Researcher: A glutamate sits among mostly hydrophobic strand residues at this site on the target, a bacterial type II toxin-antitoxin mRNA interferase toxin of the RelE/StbE family. The binder is a nanobody, numbered sequentially along its chain.

The target sequence is MVLYKTPSFIRAAKQLIKKNPYISNDFKNTLEKLAEDPFDAQLKTHKLKGRLFGSYACSVNYEIRIIFQLIKDDDKREKIILFEGIGTHDNVY

The starting nanobody is QVQLQESGGGLVQAGGSLRLSCAASGTTLSDYDVGWYRQAPGKEREFVATISTDGSTLYADSVKGRFTISRDNAKNTVYLQMNSLKPEDTAVYYCAVFPDTASGYPYWGQGTQVTVSS

Structure prediction before any mutation:
């Protein structure tokens, strides 16, 4: 999987980690797992409903979620993870 | 408050062209990554294109070579130029602003209908 980290996503993640340094390792591990298999059981990946129908959420920890879409790139024979946001459980749901 | 308004949709013959516009109030679009998504009835919302603040772009395979995303910072507007339109491009097209804070999910517009007849 190719991680497509937009500048907006990177800025949001850096701000969150600056305020909550204790999640830094969990965040790094989450990105590594996403790159290997976005449906790894430890990620608890699930489809979102309503206005985010078509997007997925996965868990960084019990509070923090990453929202993304899976995009196919047939030209490069790759699957891309497009990050759409990061936030708390209450912000996502 | 960020508000997004898409425009430029309509009915067009297959092979034709349309340009969609996404205008914003309450924010400066050049500060954010912006995307276009589309949703046909009964289907999941599908990624179409994104333009990052550094000018880099990403397109869905289904639209590569036919659609171009661009922005005009002076007009606070993002565009989607759609060429060589096909019936399968028929959908409501949504502009999305990706947050640069831990707010959870993108800000979405109301959408504009594009209908491509054969």
């Amino acid at each position: 999987m190719v991680l497509y980290k937009t500048p907006s996503f990177i800025r949001a993640a850096k701000q969150l980690i600056k305020k909550n340094p204790y999640i830094s390792n969990d965040f790094k591990n989450t990105l590594e797992k996403l790159a290997e298999d976005p449906f790894d059981a430890q990620l608890k990946t699930h489809k979102l409903k309503g206005r985010l129908f078509g997007s997925y959420a996965c868990s960084v920890n019990y509070e923090i979620r990453i929202i993304f879409q899976l995009i196919k790139d047939d030209d490069k024979r790759e699957k891309i993870i497009l990050f759409e946001g990061i936030g708390t459980h209450d912000n996502v749901y | 408050q960020v508000q997004l308004q898409e425009s430029g949709g309509g009915l067009v013959q297959a092979g034709g062209s349309l340009r969609l516009s996404c205008a914003a109030s309450g924010t400066t679009l050049s500060d954010y990554d912006v995307g276009w998504y589309r949703q046909a009835p009964g289907k999941e919302r599908e990624f179409v294109a994104t333009i990052s603040t550094d000018g880099s772009t990403l397109y869905a395979d289904s639209v590569k070579g036919r659609f171009t995303i661009s922005r005009d910072n002076a007009k606070n507007t993002v565009y989607l130029q759609m060429n060589s339109l096909k019936p399968e491009d028929t959908a409501v097209y949504y502009c999305a602003v990706f947050p640069d804070t831990a707010s959870g999910y993108p800000y979405w517009g109301q959408g504009t209908q594009v209908t491509v007849s054969s």

Modeller: All structures and outcomes here are predicted rather than measured, so real binding may differ. Each mutant is built on the best design so far, the reference.

Researcher: Does T101I improve predicted binding, or is it a liability?

Modeller: It's a severe liability. T101 in CDR3 only grazes the target's A12, Q15 and I86, yet with isoleucine the nanobody has no reliable placement. Such light contacts don't explain the loss.

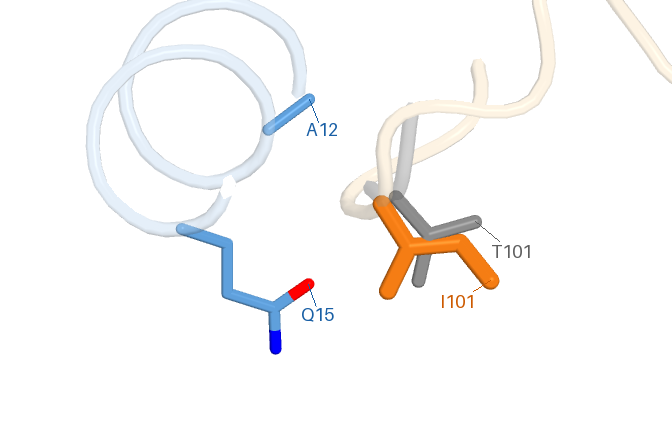
T101I near target A12 and Q15, with the old side chain gray, the new one orange and target residues blue. These views use one predicted model apiece and draw its polar contacts as dashes; the text counts only contacts that most of the models share.

Researcher: Is modelled binding better after P106A, or not?

Modeller: It's much worse. P106 in CDR3 rests against the target's E84, and with alanine no convincing complex emerges. The proline ring may both supply packing and hold the loop in shape.

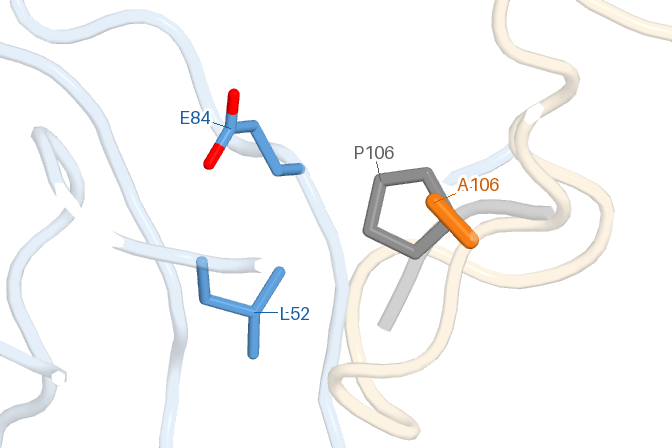
P106A overlaid on the reference pose, with target L52 and E84.

Researcher: Compare Y32N/G104L with the reference: which is expected to bind more tightly?

Modeller: The reference, by far. Y32 in CDR1 brushes the target's S8, while G104 in CDR3 hydrogen-bonds backbone to backbone with the target's I86. The mutant's placement is uncertain. Leucine may crowd that pairing, but either edit could be responsible.

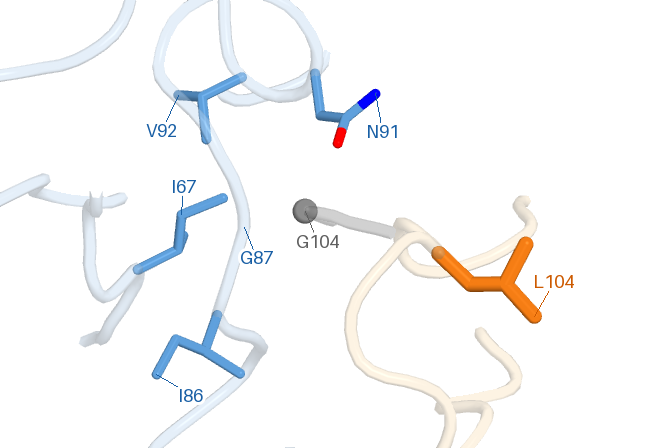
G104L on the reference pose, with target I67, I86, G87, N91 and V92.

Researcher: Up, down or flat: how does G104F affect predicted binding?

Modeller: Sharply down. Replacing the glycine alone leaves no dependable binding mode. An aromatic ring probably cannot fit where the loop lies against the target's I86.

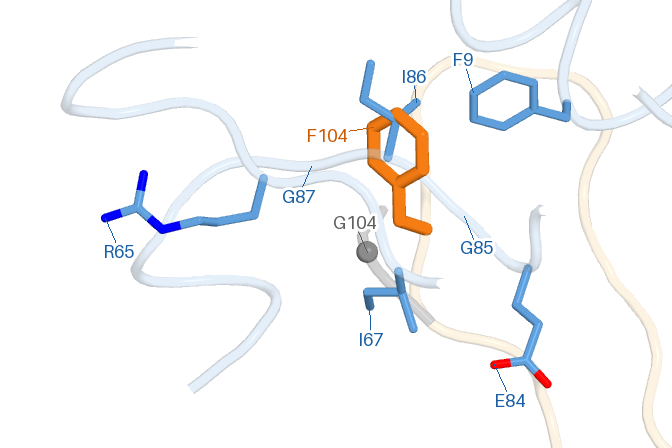
G104F on the reference pose, with target residues including F9, I67 and I86.

Researcher: Tell me whether Y32R leaves modelled binding better or worse.

Modeller: Better, and it becomes the reference. Arginine, like tyrosine, only skims the target's S8, so direct contacts don't account for the gain.

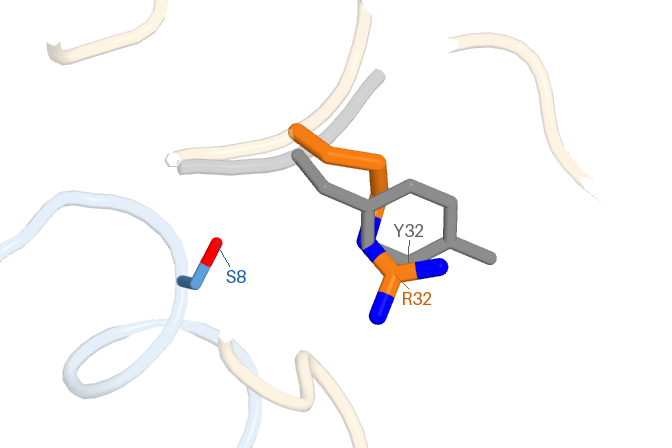
Y32R beside target S8.

Researcher: Is L58F/D100T predicted to improve on that reference?

Modeller: No, it's a large step backward. L58 in CDR2 lies against the target's Y4, and D100 in CDR3 contacts the target helix at S8 and salt-bridges to its R11. The mutant finds no clear placement. Threonine cannot supply that charge pairing, though the bulkier phenylalanine may also hurt.

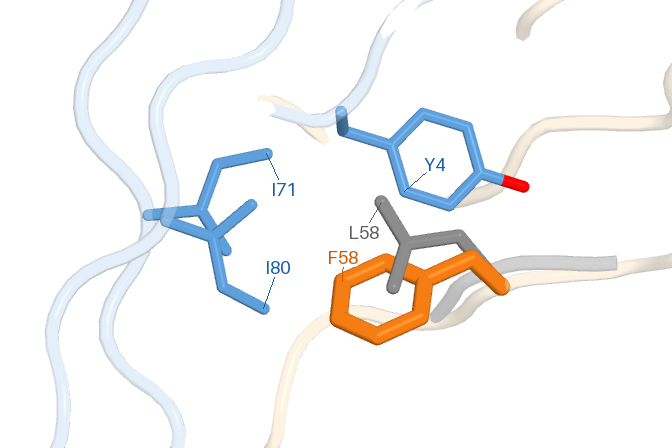
L58F on the reference pose, with target Y4, I71 and I80.

Researcher: Does D31G/L58K help computed binding, or is it a liability?

Modeller: A major liability. The reference has a hydrogen bond from the backbone of D31 in CDR1 to the target's R11, whereas the mutant gives no trustworthy complex. Glycine may loosen CDR1, or lysine may suit the packing against target Y4 poorly.

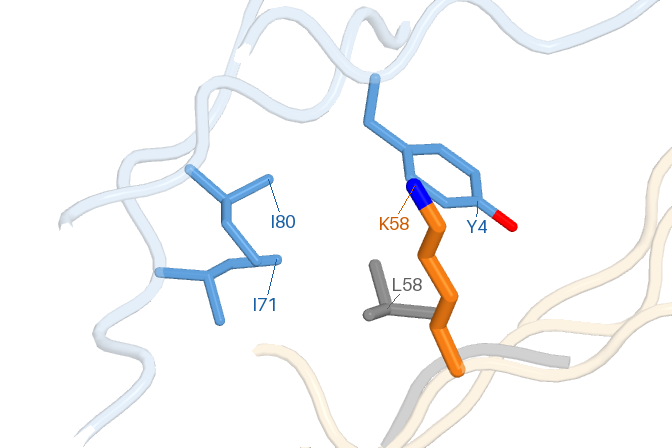
L58K on the reference pose, with target Y4, I71 and I80.

Researcher: Is predicted binding better after R32N?

Modeller: No, it's worse, so arginine stays. Asparagine keeps the faint contact with the target's S8 and adds one with its R11. Arginine's advantage may be indirect, perhaps through loop shape or charge.

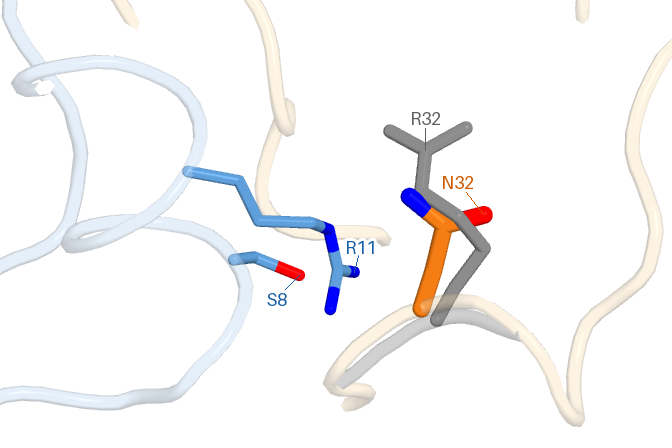
R32N near target S8 and R11.

Researcher: Which should bind more tightly in the predictions, D31Q/S56N or the reference?

Modeller: The mutant, and both edits carry forward. Position 31 trades its backbone hydrogen bond to the target's R11 for a glancing contact, while position 56 in CDR2 still just brushes the target's Y4. The contacts don't explain the gain, and neither edit can be credited alone.

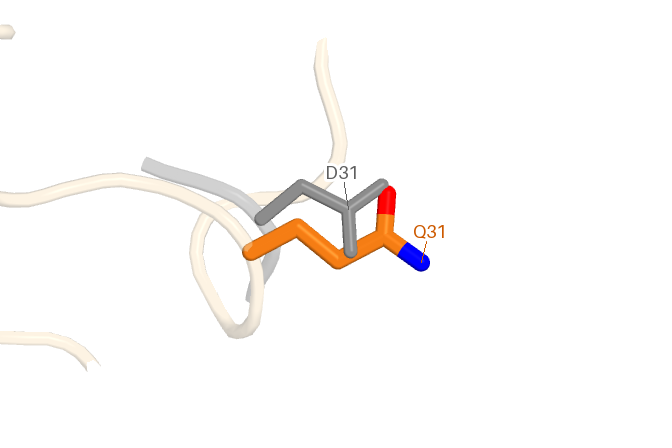
D31Q, with no target residue near enough to draw.

Researcher: Does F98Y send modelled binding up, down or flat?

Modeller: Flat, so the reference stands. F98 in CDR3 lightly meets the target's T6, S8, L82 and E84. Tyrosine, with its added hydroxyl, sits more firmly against E84, without evident benefit.

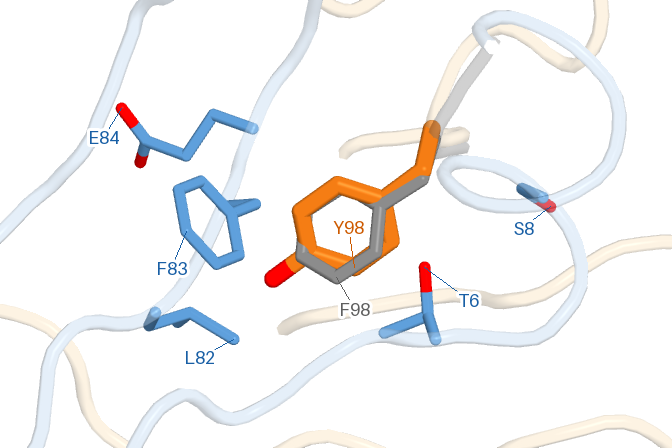
F98Y among target T6, S8, L82, F83 and E84.

Researcher: Does G104A leave expected binding better or worse?

Modeller: Worse. Alanine packs against the target's N91 and V92 but loses the backbone pairing with its I86. Backbone hydrogen bonds gained from binder Q31 to target R11 and binder D33 to target S8 don't compensate. Even a methyl seems too much here, consistent with the larger replacements.

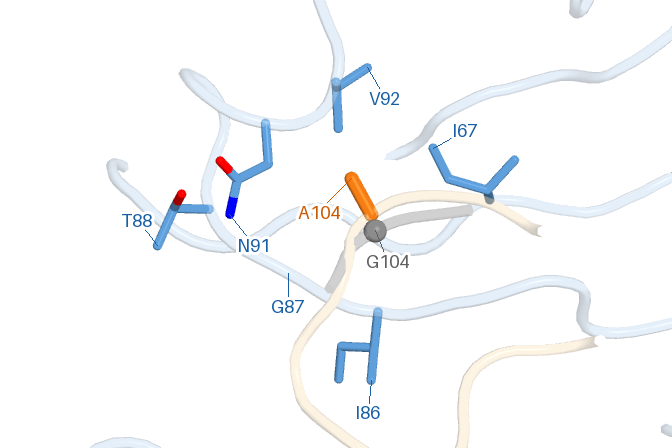
G104A with target residues including I86, N91 and V92.

Researcher: Is S52D predicted to be an improvement?

Modeller: No, a big step backward. S52 in CDR2 sits at the fringe of the target's Y4, T6 and P7, and with aspartate the binding mode is unresolved. A carboxylate may be costly beside these uncharged residues.

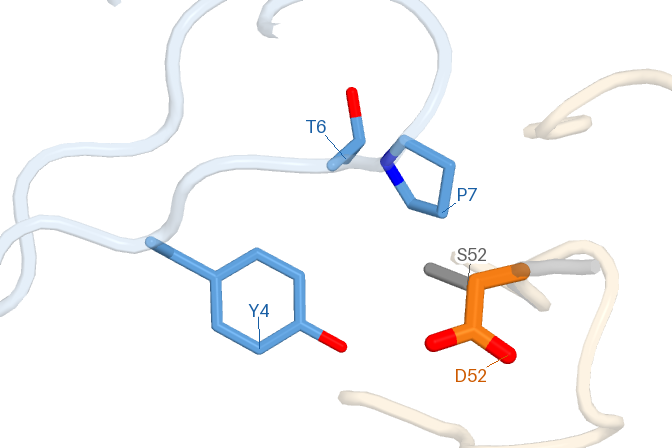
S52D on the reference pose, with target Y4, T6 and P7.

Researcher: Does N56R/F98Y improve predicted binding, or is it a liability?

Modeller: It improves it and becomes the reference. Where asparagine hardly reaches the target's Y4, arginine lies against it and hydrogen-bonds to the backbone of the target's K5. Binder Y98 again meets target E84, while binder F47 loses a backbone hydrogen bond to target Q69. Since F98Y alone is neutral, arginine probably drives the gain, possibly with help from the tyrosine.

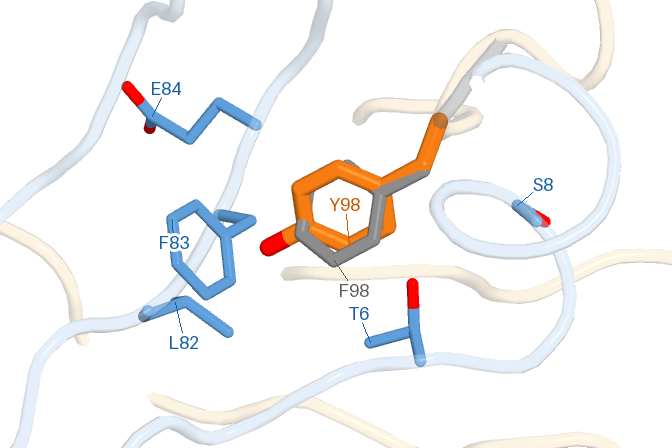
F98Y in the double mutant, with target T6, S8, L82, F83 and E84.

Researcher: Is computed binding better after T101S, or not?

Modeller: About unchanged, so threonine stays. In this reference T101 leans on the target's Q15, while serine only grazes that residue, A12 and I86. The methyl's packing appears to add little.

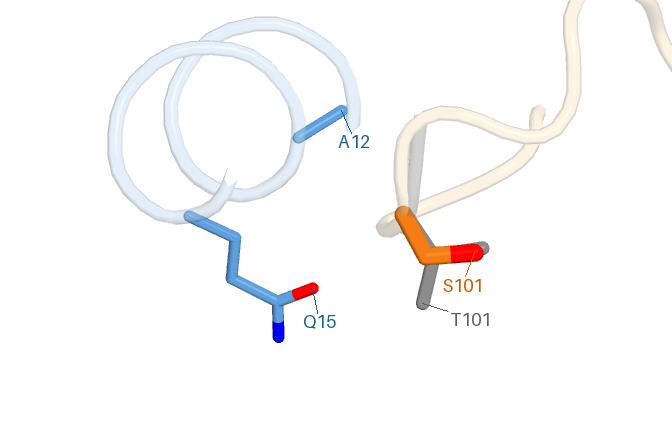
T101S near target A12 and Q15.

Researcher: Between Q31H/S103Y and the reference, which is modelled to bind more tightly?

Modeller: Neither; they look equivalent, and the reference stays. Position 31 remains marginal to the target's R11. In CDR3, S103 skims the target's I86 and N91, whereas tyrosine packs against its L16, I64 and T88, hydrogen-bonds to its N20 and pairs with the I86 backbone. Binder P99 and Y105 gain contacts too, but A102 loses its packing against target I86. A busier interface need not be a better one.

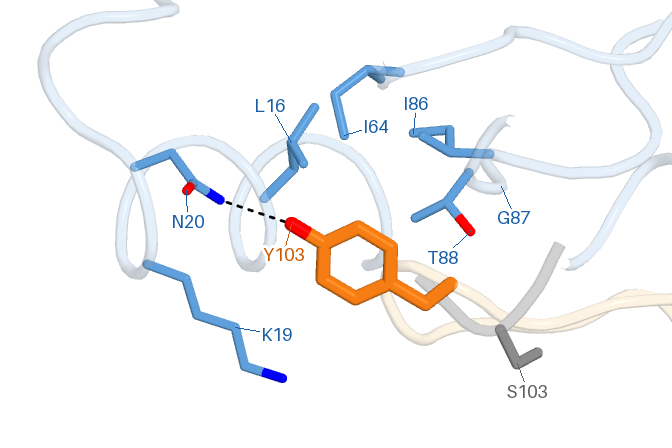
S103Y with target residues including L16, N20, I64, I86 and T88.

Researcher: Up, down or flat for predicted binding with D54S/S103G?

Modeller: Down. D54 in CDR2 rests on the target's P7, and serine keeps no stable contact. G103 pairs with the target's I86 backbone, but binder G104 loses that pairing. Binder Y37 and A102 also lose packing against target E84 and I86, respectively. Either the lost CDR2 contact or a looser CDR3 could be the cause.

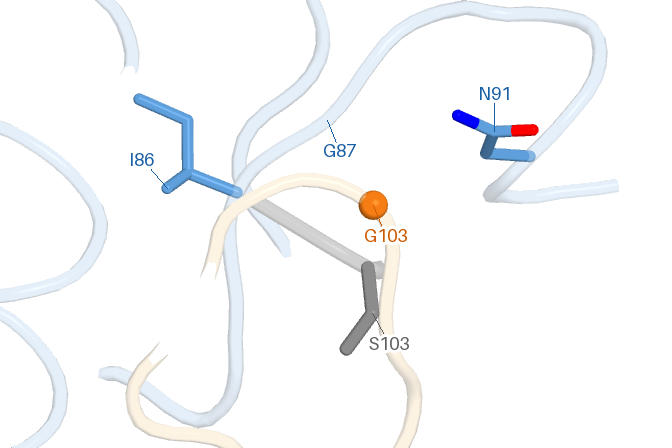
S103G near target I86, G87 and N91.

Researcher: Tell me whether Y105P leaves modelled binding better or worse.

Modeller: Better, and it is kept. Y105 in CDR3 hydrogen-bonds to the target's R51 and lies against its R51 and L52. Proline instead nestles against target L52 and I67, and binder F47 regains its backbone bond to target Q69. The compact ring may suit this hydrophobic patch while stiffening the loop.

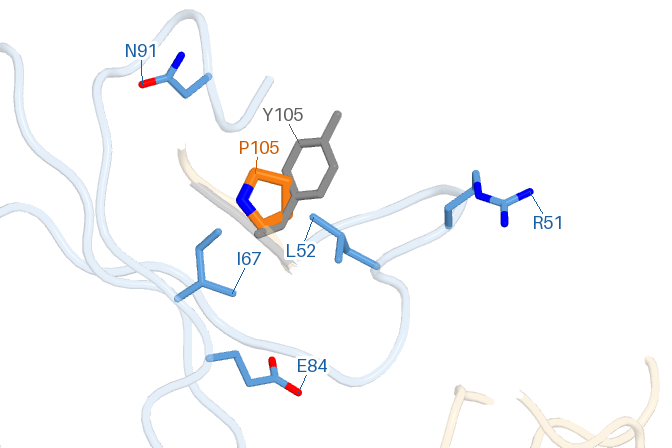
Y105P with target R51, L52, I67, E84 and N91.

Researcher: Is S52T/A102L predicted to be an improvement?

Modeller: No, a large step backward. A102 in CDR3 contacts the target's L16 and hydrogen-bonds through its backbone to target Q15. Leucine instead lies among the target's S8, F9, F83, E84 and G85 and pairs with its I86 backbone. T52 firms up a light contact with target T6, but despite gains elsewhere, binder D33 loses much of its hold on target T6 and S8. The added bulk at either position may be shifting the interface.

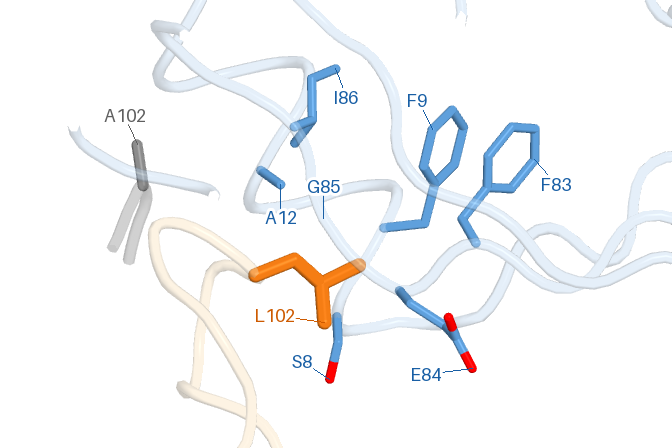
A102L with the reference laid onto the new pose, near target residues including S8, F9, F83 and I86.

Researcher: Which design is best overall?

Modeller: The one carrying D31Q/Y32R/S56R/F98Y/Y105P relative to the start. Its interface is confidently modelled, and its predicted binding is far better than the starting nanobody's.

Its sequence is QVQLQESGGGLVQAGGSLRLSCAASGTTLSQRDVGWYRQAPGKEREFVATISTDGRTLYADSVKGRFTISRDNAKNTVYLQMNSLKPEDTAVYYCAVYPDTASGPPYWGQGTQVTVSS

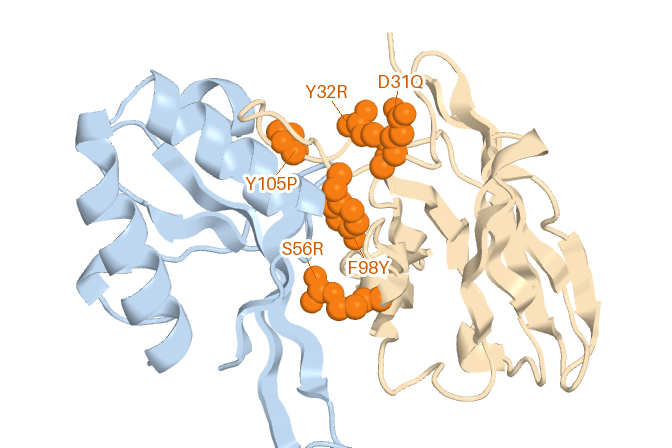
The final complex, with the target pale blue, the binder pale orange and side chains that differ from the start as orange spheres.

Researcher: What does this target want from a binder?

Modeller: The predictions favor a CDR3 that pairs its backbone with the target's I86, with glycine at 104 and prolines at 105 and 106 against the target's L52, I67 and E84. Along the target helix, they favor keeping the binder's acidic D33 at T6 and S8, and D100 at R11. They also favor arginine at binder position 56 beside target Y4, supported by L58, and arginine at 32 for unclear reasons.

The framework contributes too, though no edit tests it: binder Y37 meets target E84, the aromatic F47 and W108 cover hydrophobic residues, and E44 and K64 salt-bridge to target K47 and D73.

The predictions argue against a side chain at binder position 104, alanine at 106, isoleucine at 101, aspartate at 52, and enlarging 52 and 102 together. Extra contacts seem worth little when they displace the backbone pairing or the hold on the helix.